User: The target is a Sphingomonadales type II toxin-antitoxin system PemK/MazF family toxin: MTVFEPGAIVHAPFPHVERAVIVRRPALILATFDTQDTGIGPLAWALMITNAARPAWRGDVLIPDAESIGLLIPSKVRTAKVTTIATGDAIRIGRLDGRVWTEVRSIVLDALDIC

The starting antibody Fv, with its heavy (HC) and light (LC) chains each numbered sequentially: VH: EVQLQESGPSLVKPSQTLSLTCSVTGDSITDNAWSWIRKFPGNKLEYMGYIDGDGDTGYHPSLKSRISITRDTSKNQYYLQLNSVTTEDTATYYCARGQLLYWGQGTSVTVSS VL: DIVLTQSPATLSVTPGDSVSLSCRASQSLHDSLHWYQQKSHESPRLLIKYASILSSGIPSRFSGSGSGTDFTLSINSVETEDFGMYFCQQMLGRLPTFGGGTKLEIK

A model of the two together, with the target as the first chain:
């Protein structure tokens, strides 16, 4: 499936910078881009979802009740960690909505000096 | 809390189609991926495949020619069909949610004449 | 395909013993390796997430370690309720796979 709405949580491959390996991690979809005529599969901008116990960064947003929405561990959105992923290799595992999604979106928009 | 329950026949004859249902409560099947896993006699687990929240599927390569996973979002159920079964398909079948934290209780299926 | 090789296939112990179960991957998983316990007549239960994170409600005598290709599940002072099957499972590929299992049984 090539289309994910903003706020979708997917399990998708990520490169691990420090270890030169690729791992599958939960990620939060911000936007999906159609790349049909390029020979490159569909792409998305995504934010890292990581263990809530990791040291806090400015802009981290806690995900309440993470296991109920499809995550394995207490988790947070790290809004400072944006990356491009290939959506052809992504599997939807959940969705953020309500206050948590609104908070994440607000932080991203502020970082872009919008609103 | 998310709960999953398998249902279907416990006995299927060789060459027939095995059809199982997983009923899900506490979550919408459009919000996650949903899996079928089986455990053979001898305690080996095999991941059979999934259907995700958008209806896309992925199947174990050895099963691709005879497996189908489908869903009915109005009933919040998803289904396994396994065609042309043999005695080697005798197993306990489990449904599970995406990252396999939540499993059904399992249903035992014997393929025998 | 990512192959997970568990050893030993069977481990016979007396309650109170401490044990280690091995899972080796055919390629690096970083920490994307999970451990499940399955007791007789029960569904698999997730014990350890991401190689070392203990699932909620799991006793602290269970622990996981390792990264890359070599992973270990340790049980400190085995209790009678711990006997059963233990499986490792990877989620690096699009489809997960399971190891062959280790049976923990009473000596």

Reply: All structures and effects here are model predictions, untested by experiment.

User: Is a mutant with lysine in place of HC Tyr50, phenylalanine in place of LC His30 and methionine in place of LC Ile53 an upgrade for binding?

Reply: No, it's a large predicted downgrade. Originally, HC Tyr50 rests on target Ile91, LC His30 hydrogen-bonds to target His16, and LC Ile53 touches target Ile73. The mutant has no reliable pose, so the cause is unclear.

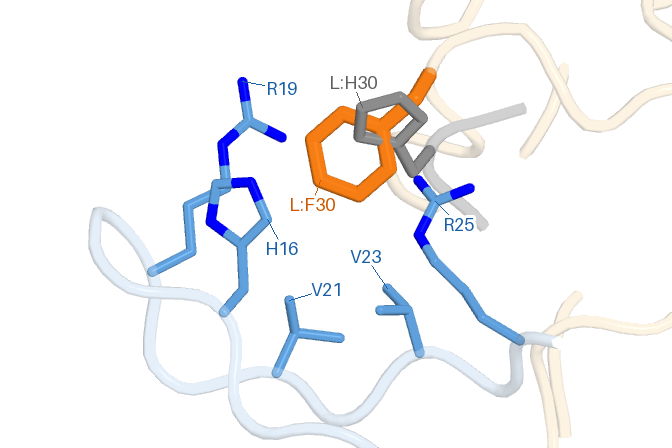
Phenylalanine (orange) in place of LC His30 (gray), with target His16, Arg19 and Val23 (blue). Dashes in these pictures mark polar contacts in a single prediction; the text goes by what most predictions agree on, which may be fewer bonds.

User: What's the verdict on tyrosine in place of HC Leu101, with aspartate in place of both LC Ile53 and LC Arg94?

Reply: Unfavorable: much weaker predicted binding. The old residues contact target Glu67, Ile73 and the Gly88 backbone, respectively. Aspartate could suit hydrophobic Ile73 poorly, but the new pose is too uncertain to tell.

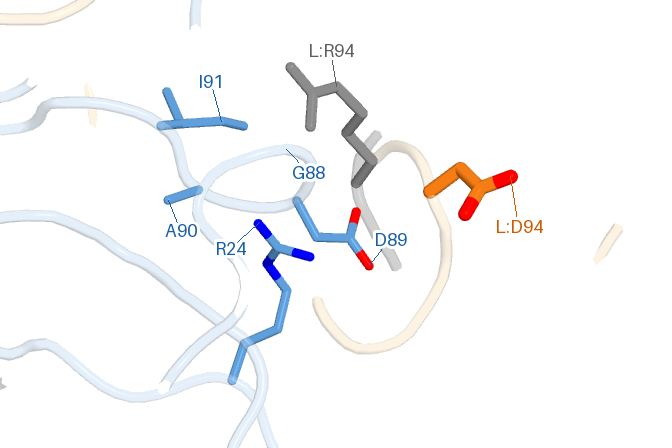
Aspartate in place of LC Arg94, overlaid on the earlier pose near target Arg24, Gly88 and Asp89.

User: Give me a call on phenylalanine in place of HC Asn32 and aspartate in place of HC Gln99: keep, cut, or indifferent?

Reply: Cut; predicted binding worsens sharply. HC Asn32 hydrogen-bonds to the target's Ile93 backbone, and HC Gln99 lies against target Leu72 and Ile93. No dependable pose emerges, but losing that bond or burying a charge could be costly.

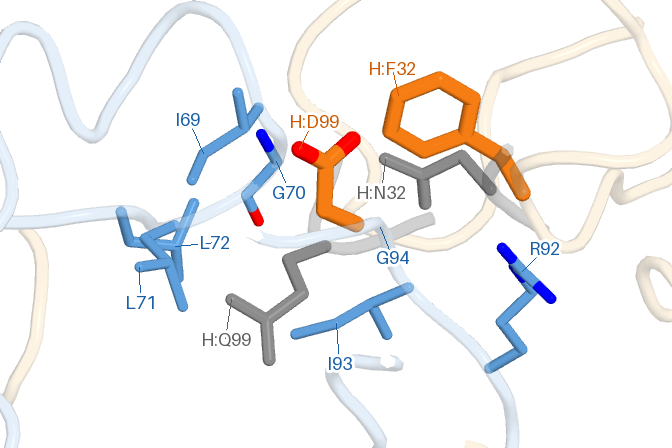
Phenylalanine in place of HC Asn32 and aspartate in place of HC Gln99, near target Leu72 and Ile93.

User: How would binding shift with isoleucine in place of HC Leu101 and lysine in place of LC Ser32?

Reply: It would likely weaken greatly. HC Leu101 touches target Glu67, while LC Ser32 grazes target Val23, Arg24 and Arg25. Lysine might repel those arginines, though the mutant's placement is unresolved.

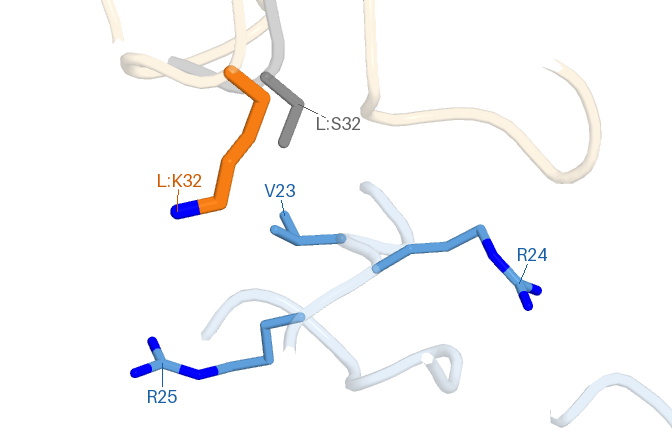
Lysine in place of LC Ser32, beside target Val23, Arg24 and Arg25.

User: Is the mutant with just tyrosine in place of LC Ser32 a stronger binder than the running best?

Reply: No, it's predicted to be far weaker, again without a trustworthy pose. Both lysine and tyrosine outsize serine, which suggests little room in this part of LC CDR1.

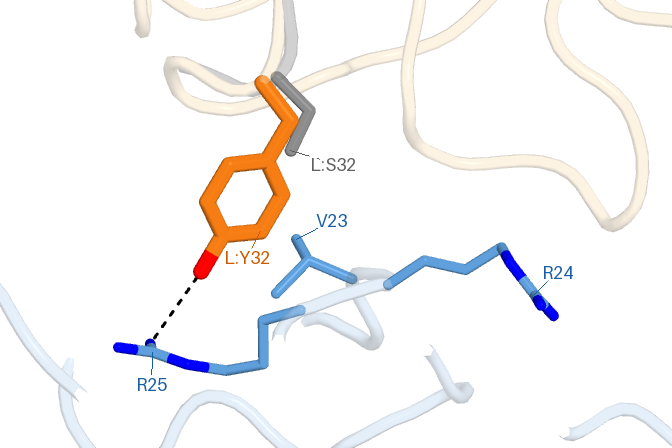
Tyrosine in place of LC Ser32, beside target Val23, Arg24 and Arg25.

User: Give a verdict on glutamate in place of HC Asp54 and histidine in place of LC Asp31: tighter, looser, or same?

Reply: About the same, as modelled. Glutamate preserves the salt bridge to target Arg92 and reaches target Thr2 and Phe4, but approaches the like-charged target Glu5. Histidine gives up a salt bridge to target Arg25. Gains and losses may cancel, and the starting design remains the running best.

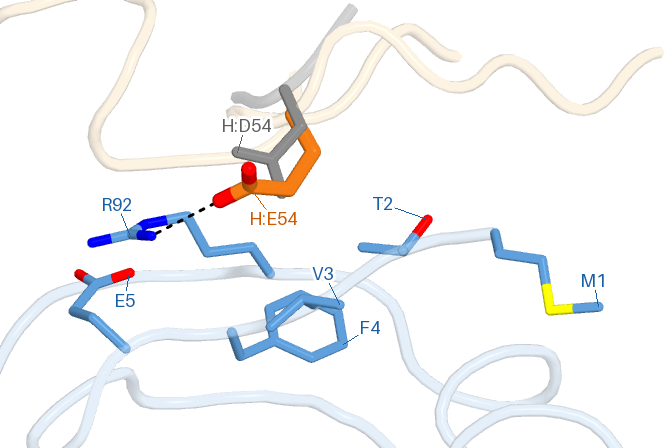
Glutamate in place of HC Asp54, among target Thr2, Phe4, Glu5 and Arg92.

User: Is arginine in place of HC Asp54 an upgrade over the running best?

Reply: Yes, it's a predicted upgrade and becomes the running best. This CDR2 position trades its salt bridge to target Arg92 for packing against target Thr2 and Phe4. Arg92 now pairs with HC Asp31 and hydrogen-bonds to the backbones of HC Thr30 and Asp31. The gain may come from both the packing and this rearrangement.

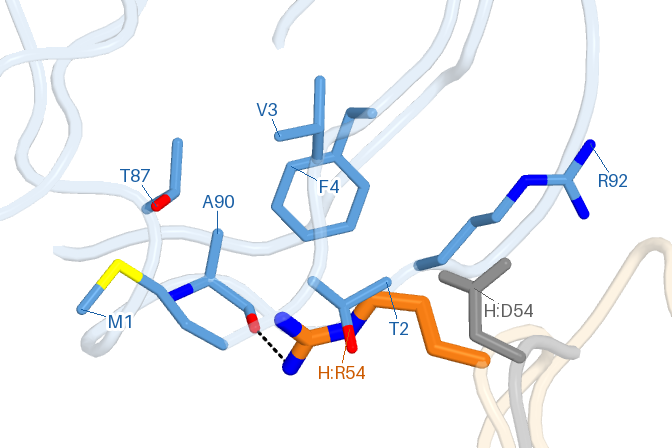
Arginine in place of HC Asp54, near target Thr2, Phe4 and Arg92.

User: What's the verdict on leucine in place of HC Arg54, phenylalanine in place of HC Tyr102 and glutamate in place of LC His34?

Reply: Unfavorable: weaker predicted binding. Leucine touches target Phe4 and Arg92 but leaves Thr2, and HC Asp31 loses its bridge to Arg92. The other positions only skim the target before and after, so no swap can be singled out.

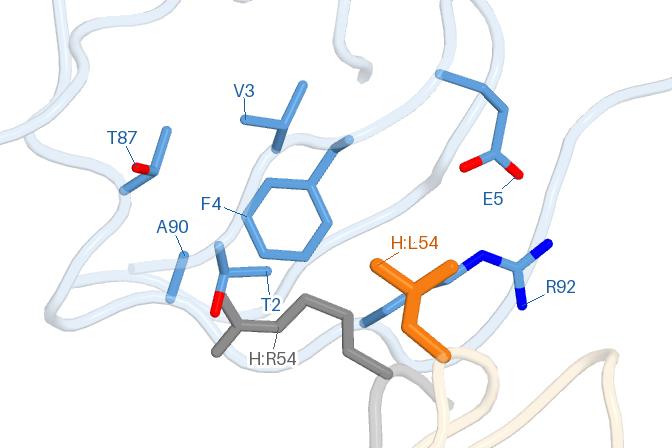
Leucine in place of HC Arg54, near target Thr2, Phe4 and Arg92.

User: Keep, cut, or indifferent on lysine in place of HC Asn32 and leucine in place of LC Lys49?

Reply: Indifferent; predicted binding is flat, so neither carries forward. The new lysine hydrogen-bonds to the backbone of target Ser68 instead of Ile93, and adds packing on target Ile69 and Gly70. That may offset the framework leucine's loss of a salt bridge to target Glu67 and a bond to the target's Leu72 backbone.

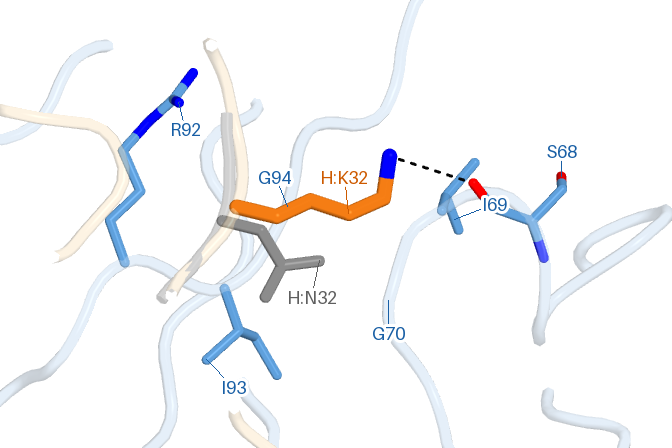
Lysine in place of HC Asn32, near target Ser68, Ile69, Gly70 and Ile93.

User: How would binding shift with serine in place of HC Asp31, threonine in place of HC Asp52 and histidine in place of HC Arg54?

Reply: It would likely weaken greatly. Salt bridges from HC Asp31 to target Arg92 and Arg95 vanish, as does packing on target Ile91, Thr2 and Phe4. All the replacements make only glancing contact. Stripping acids from beside this basic strand is a plausible cause.

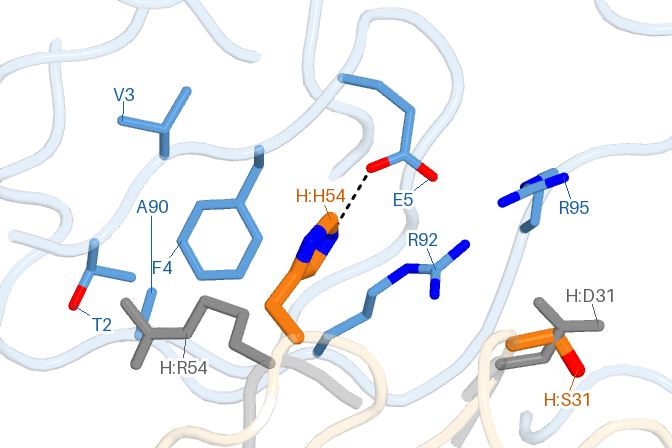
Histidine in place of HC Arg54 and serine in place of HC Asp31, near target Phe4, Arg92 and Arg95.

User: Is the mutant with arginine in place of HC Leu101 and isoleucine in place of LC Leu92 a stronger binder?

Reply: No, it's predicted to be about equivalent, and the running best stands. Isoleucine covers target Val23 much as leucine does. Arginine leaves target Glu67 without forming a salt bridge and just brushes target Leu72.

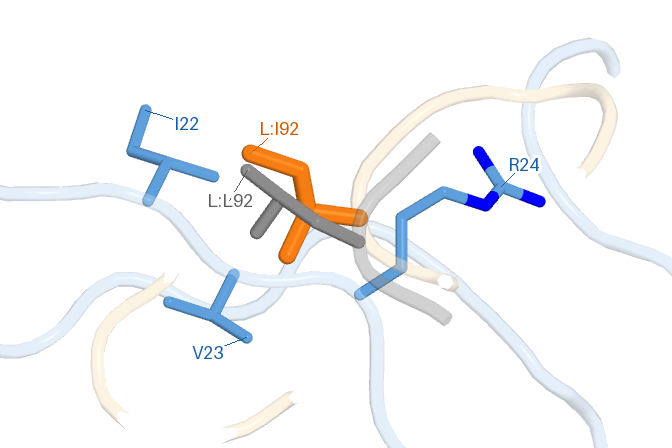
Isoleucine in place of LC Leu92, beside target Ile22, Val23 and Arg24.

User: Tighter, looser, or same with asparagine in place of LC Leu92 and lysine in place of LC Arg94?

Reply: Tighter in the prediction, making this the running best. Asparagine retains the contact with target Val23 and hydrogen-bonds to the backbone of target Ile22 and Arg24. Lysine finds no lasting contact where arginine had only faint ones, and HC Asp31 loses its bridge to target Arg92. Asparagine looks the likelier contributor, though the swaps come together.

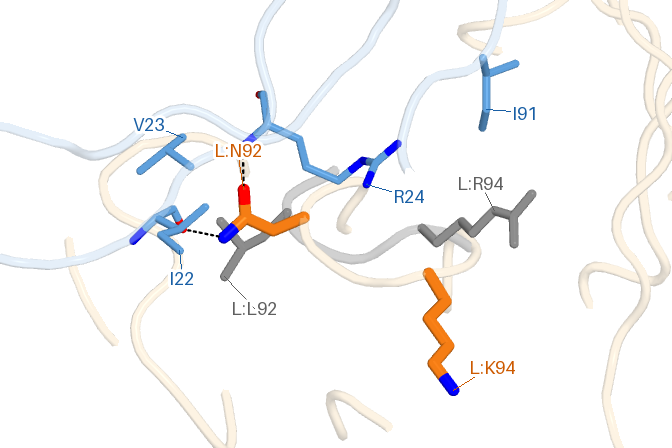
Asparagine in place of LC Leu92 and lysine in place of LC Arg94, near target Ile22, Val23 and Arg24.

User: Is glutamate in place of HC Arg54, with proline in place of LC Ile53, an upgrade?

Reply: No, it's a predicted downgrade. In the running best, HC Arg54 forms a salt bridge with target Glu5 and bonds to the target's Val3 backbone. Glutamate pairs with target Arg92 instead, but puts a like charge beside Glu5. Proline loses the packing against target Ile73. Either swap could be responsible.

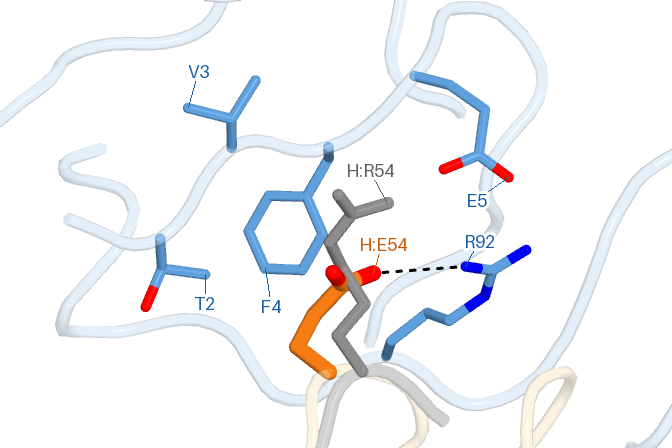
Glutamate in place of HC Arg54, near target Val3, Glu5 and Arg92.

User: What's the verdict on serine in place of HC Arg54, histidine in place of HC Leu101 and aspartate in place of LC His30?

Reply: Favorable: stronger predicted binding, so all three join the running best. Aspartate exchanges contacts with target His16 and Val23 for a salt bridge to target Arg25. Serine and the new histidine touch the target only lightly, but HC Asp31 regains its bridge to target Arg92, HC Gly53 bonds to that residue's backbone, and HC Asp52 meets target Ile91. The smaller serine may let its loop settle closer, but credit is uncertain.

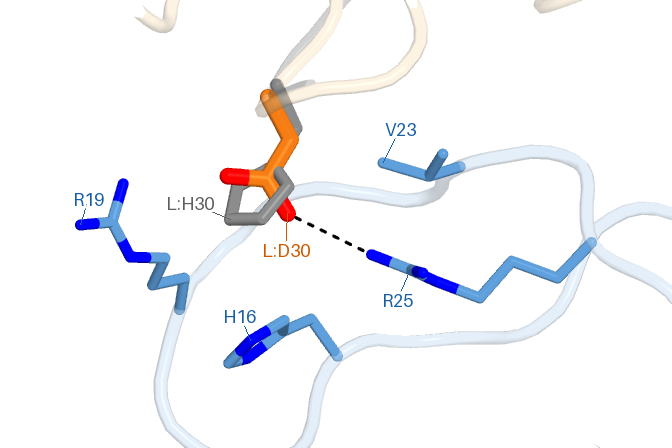
Aspartate in place of LC His30, near target His16, Arg19, Val23 and Arg25.

User: Keep, cut, or indifferent on leucine in place of LC Asn92?

Reply: Cut; predicted binding worsens. Leucine still touches target Val23 but cannot hydrogen-bond to the target's Arg24 backbone. This lone reversal supports asparagine's value, probably through that bond.

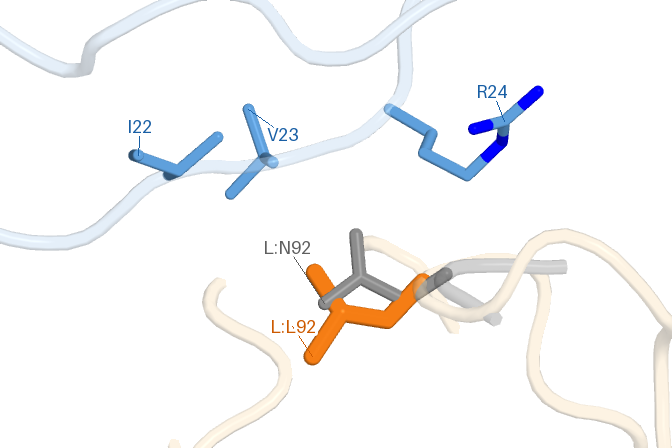
Leucine in place of LC Asn92, beside target Ile22, Val23 and Arg24.

User: How would binding shift with leucine in place of HC Gln99 and serine in place of LC Gly93?

Reply: It would probably strengthen, and both swaps are kept. Leucine maintains the packing against target Leu72 and Ile93 and adds target His11, suggesting a good fit to this largely hydrophobic patch. Serine, like glycine, scarcely reaches target Arg24, although neighboring LC Lys94 gains contact with target Asp89. Neither swap is tested alone.

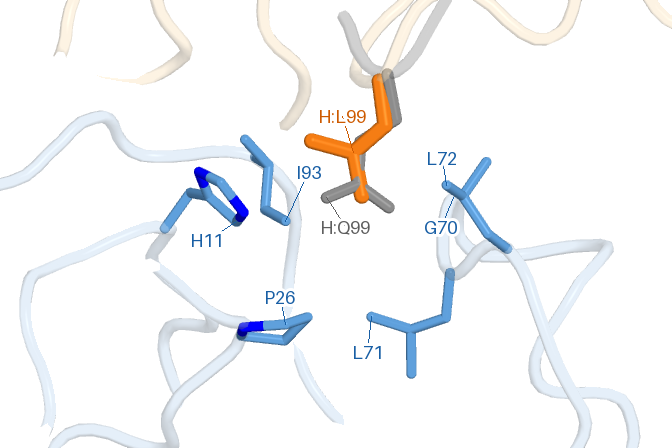
Leucine in place of HC Gln99, among target His11, Leu72 and Ile93.

User: Which design is best overall?

Reply: That last mutant, predicted to bind far better than the start, with a confidently modelled interface. It carries HC Ser54, Leu99 and His101, plus LC Asp30, Asn92, Ser93 and Lys94: VH: EVQLQESGPSLVKPSQTLSLTCSVTGDSITDNAWSWIRKFPGNKLEYMGYIDGSGDTGYHPSLKSRISITRDTSKNQYYLQLNSVTTEDTATYYCARGLLHYWGQGTSVTVSS VL: DIVLTQSPATLSVTPGDSVSLSCRASQSLDDSLHWYQQKSHESPRLLIKYASILSSGIPSRFSGSGSGTDFTLSINSVETEDFGMYFCQQMNSKLPTFGGGTKLEIK

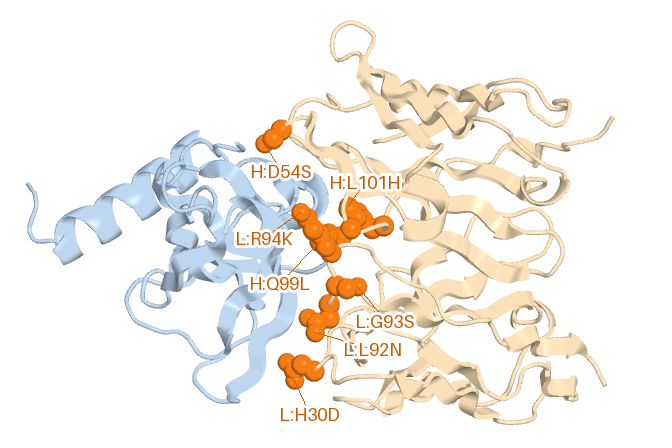
The final complex, with the target pale blue, the binder pale orange and changed side chains as orange spheres.

User: What does this target want from a binder?

Reply: The predictions favor acids facing its arginines: HC Asp31 at target Arg92 and Arg95, and LC Asp30 at target Arg19, its partner in the final model. They favor hydrophobic packing, with HC Leu99 on target Leu72 and Ile93, HC Tyr50 on target Ile91, and LC Tyr50 and Ile53 on target Ile73. They also favor hydrogen bonds to the target's backbone, most clearly from LC Asn92 to Arg24. At HC 54, arginine beats aspartate, though the best design has serine.

They disfavor bulk at LC 32 and leucine at LC 92. On less certain evidence from combined swaps, they also argue against aspartate at HC 99, replacing LC Ile53, and removing HC Asp31 and Asp52 together.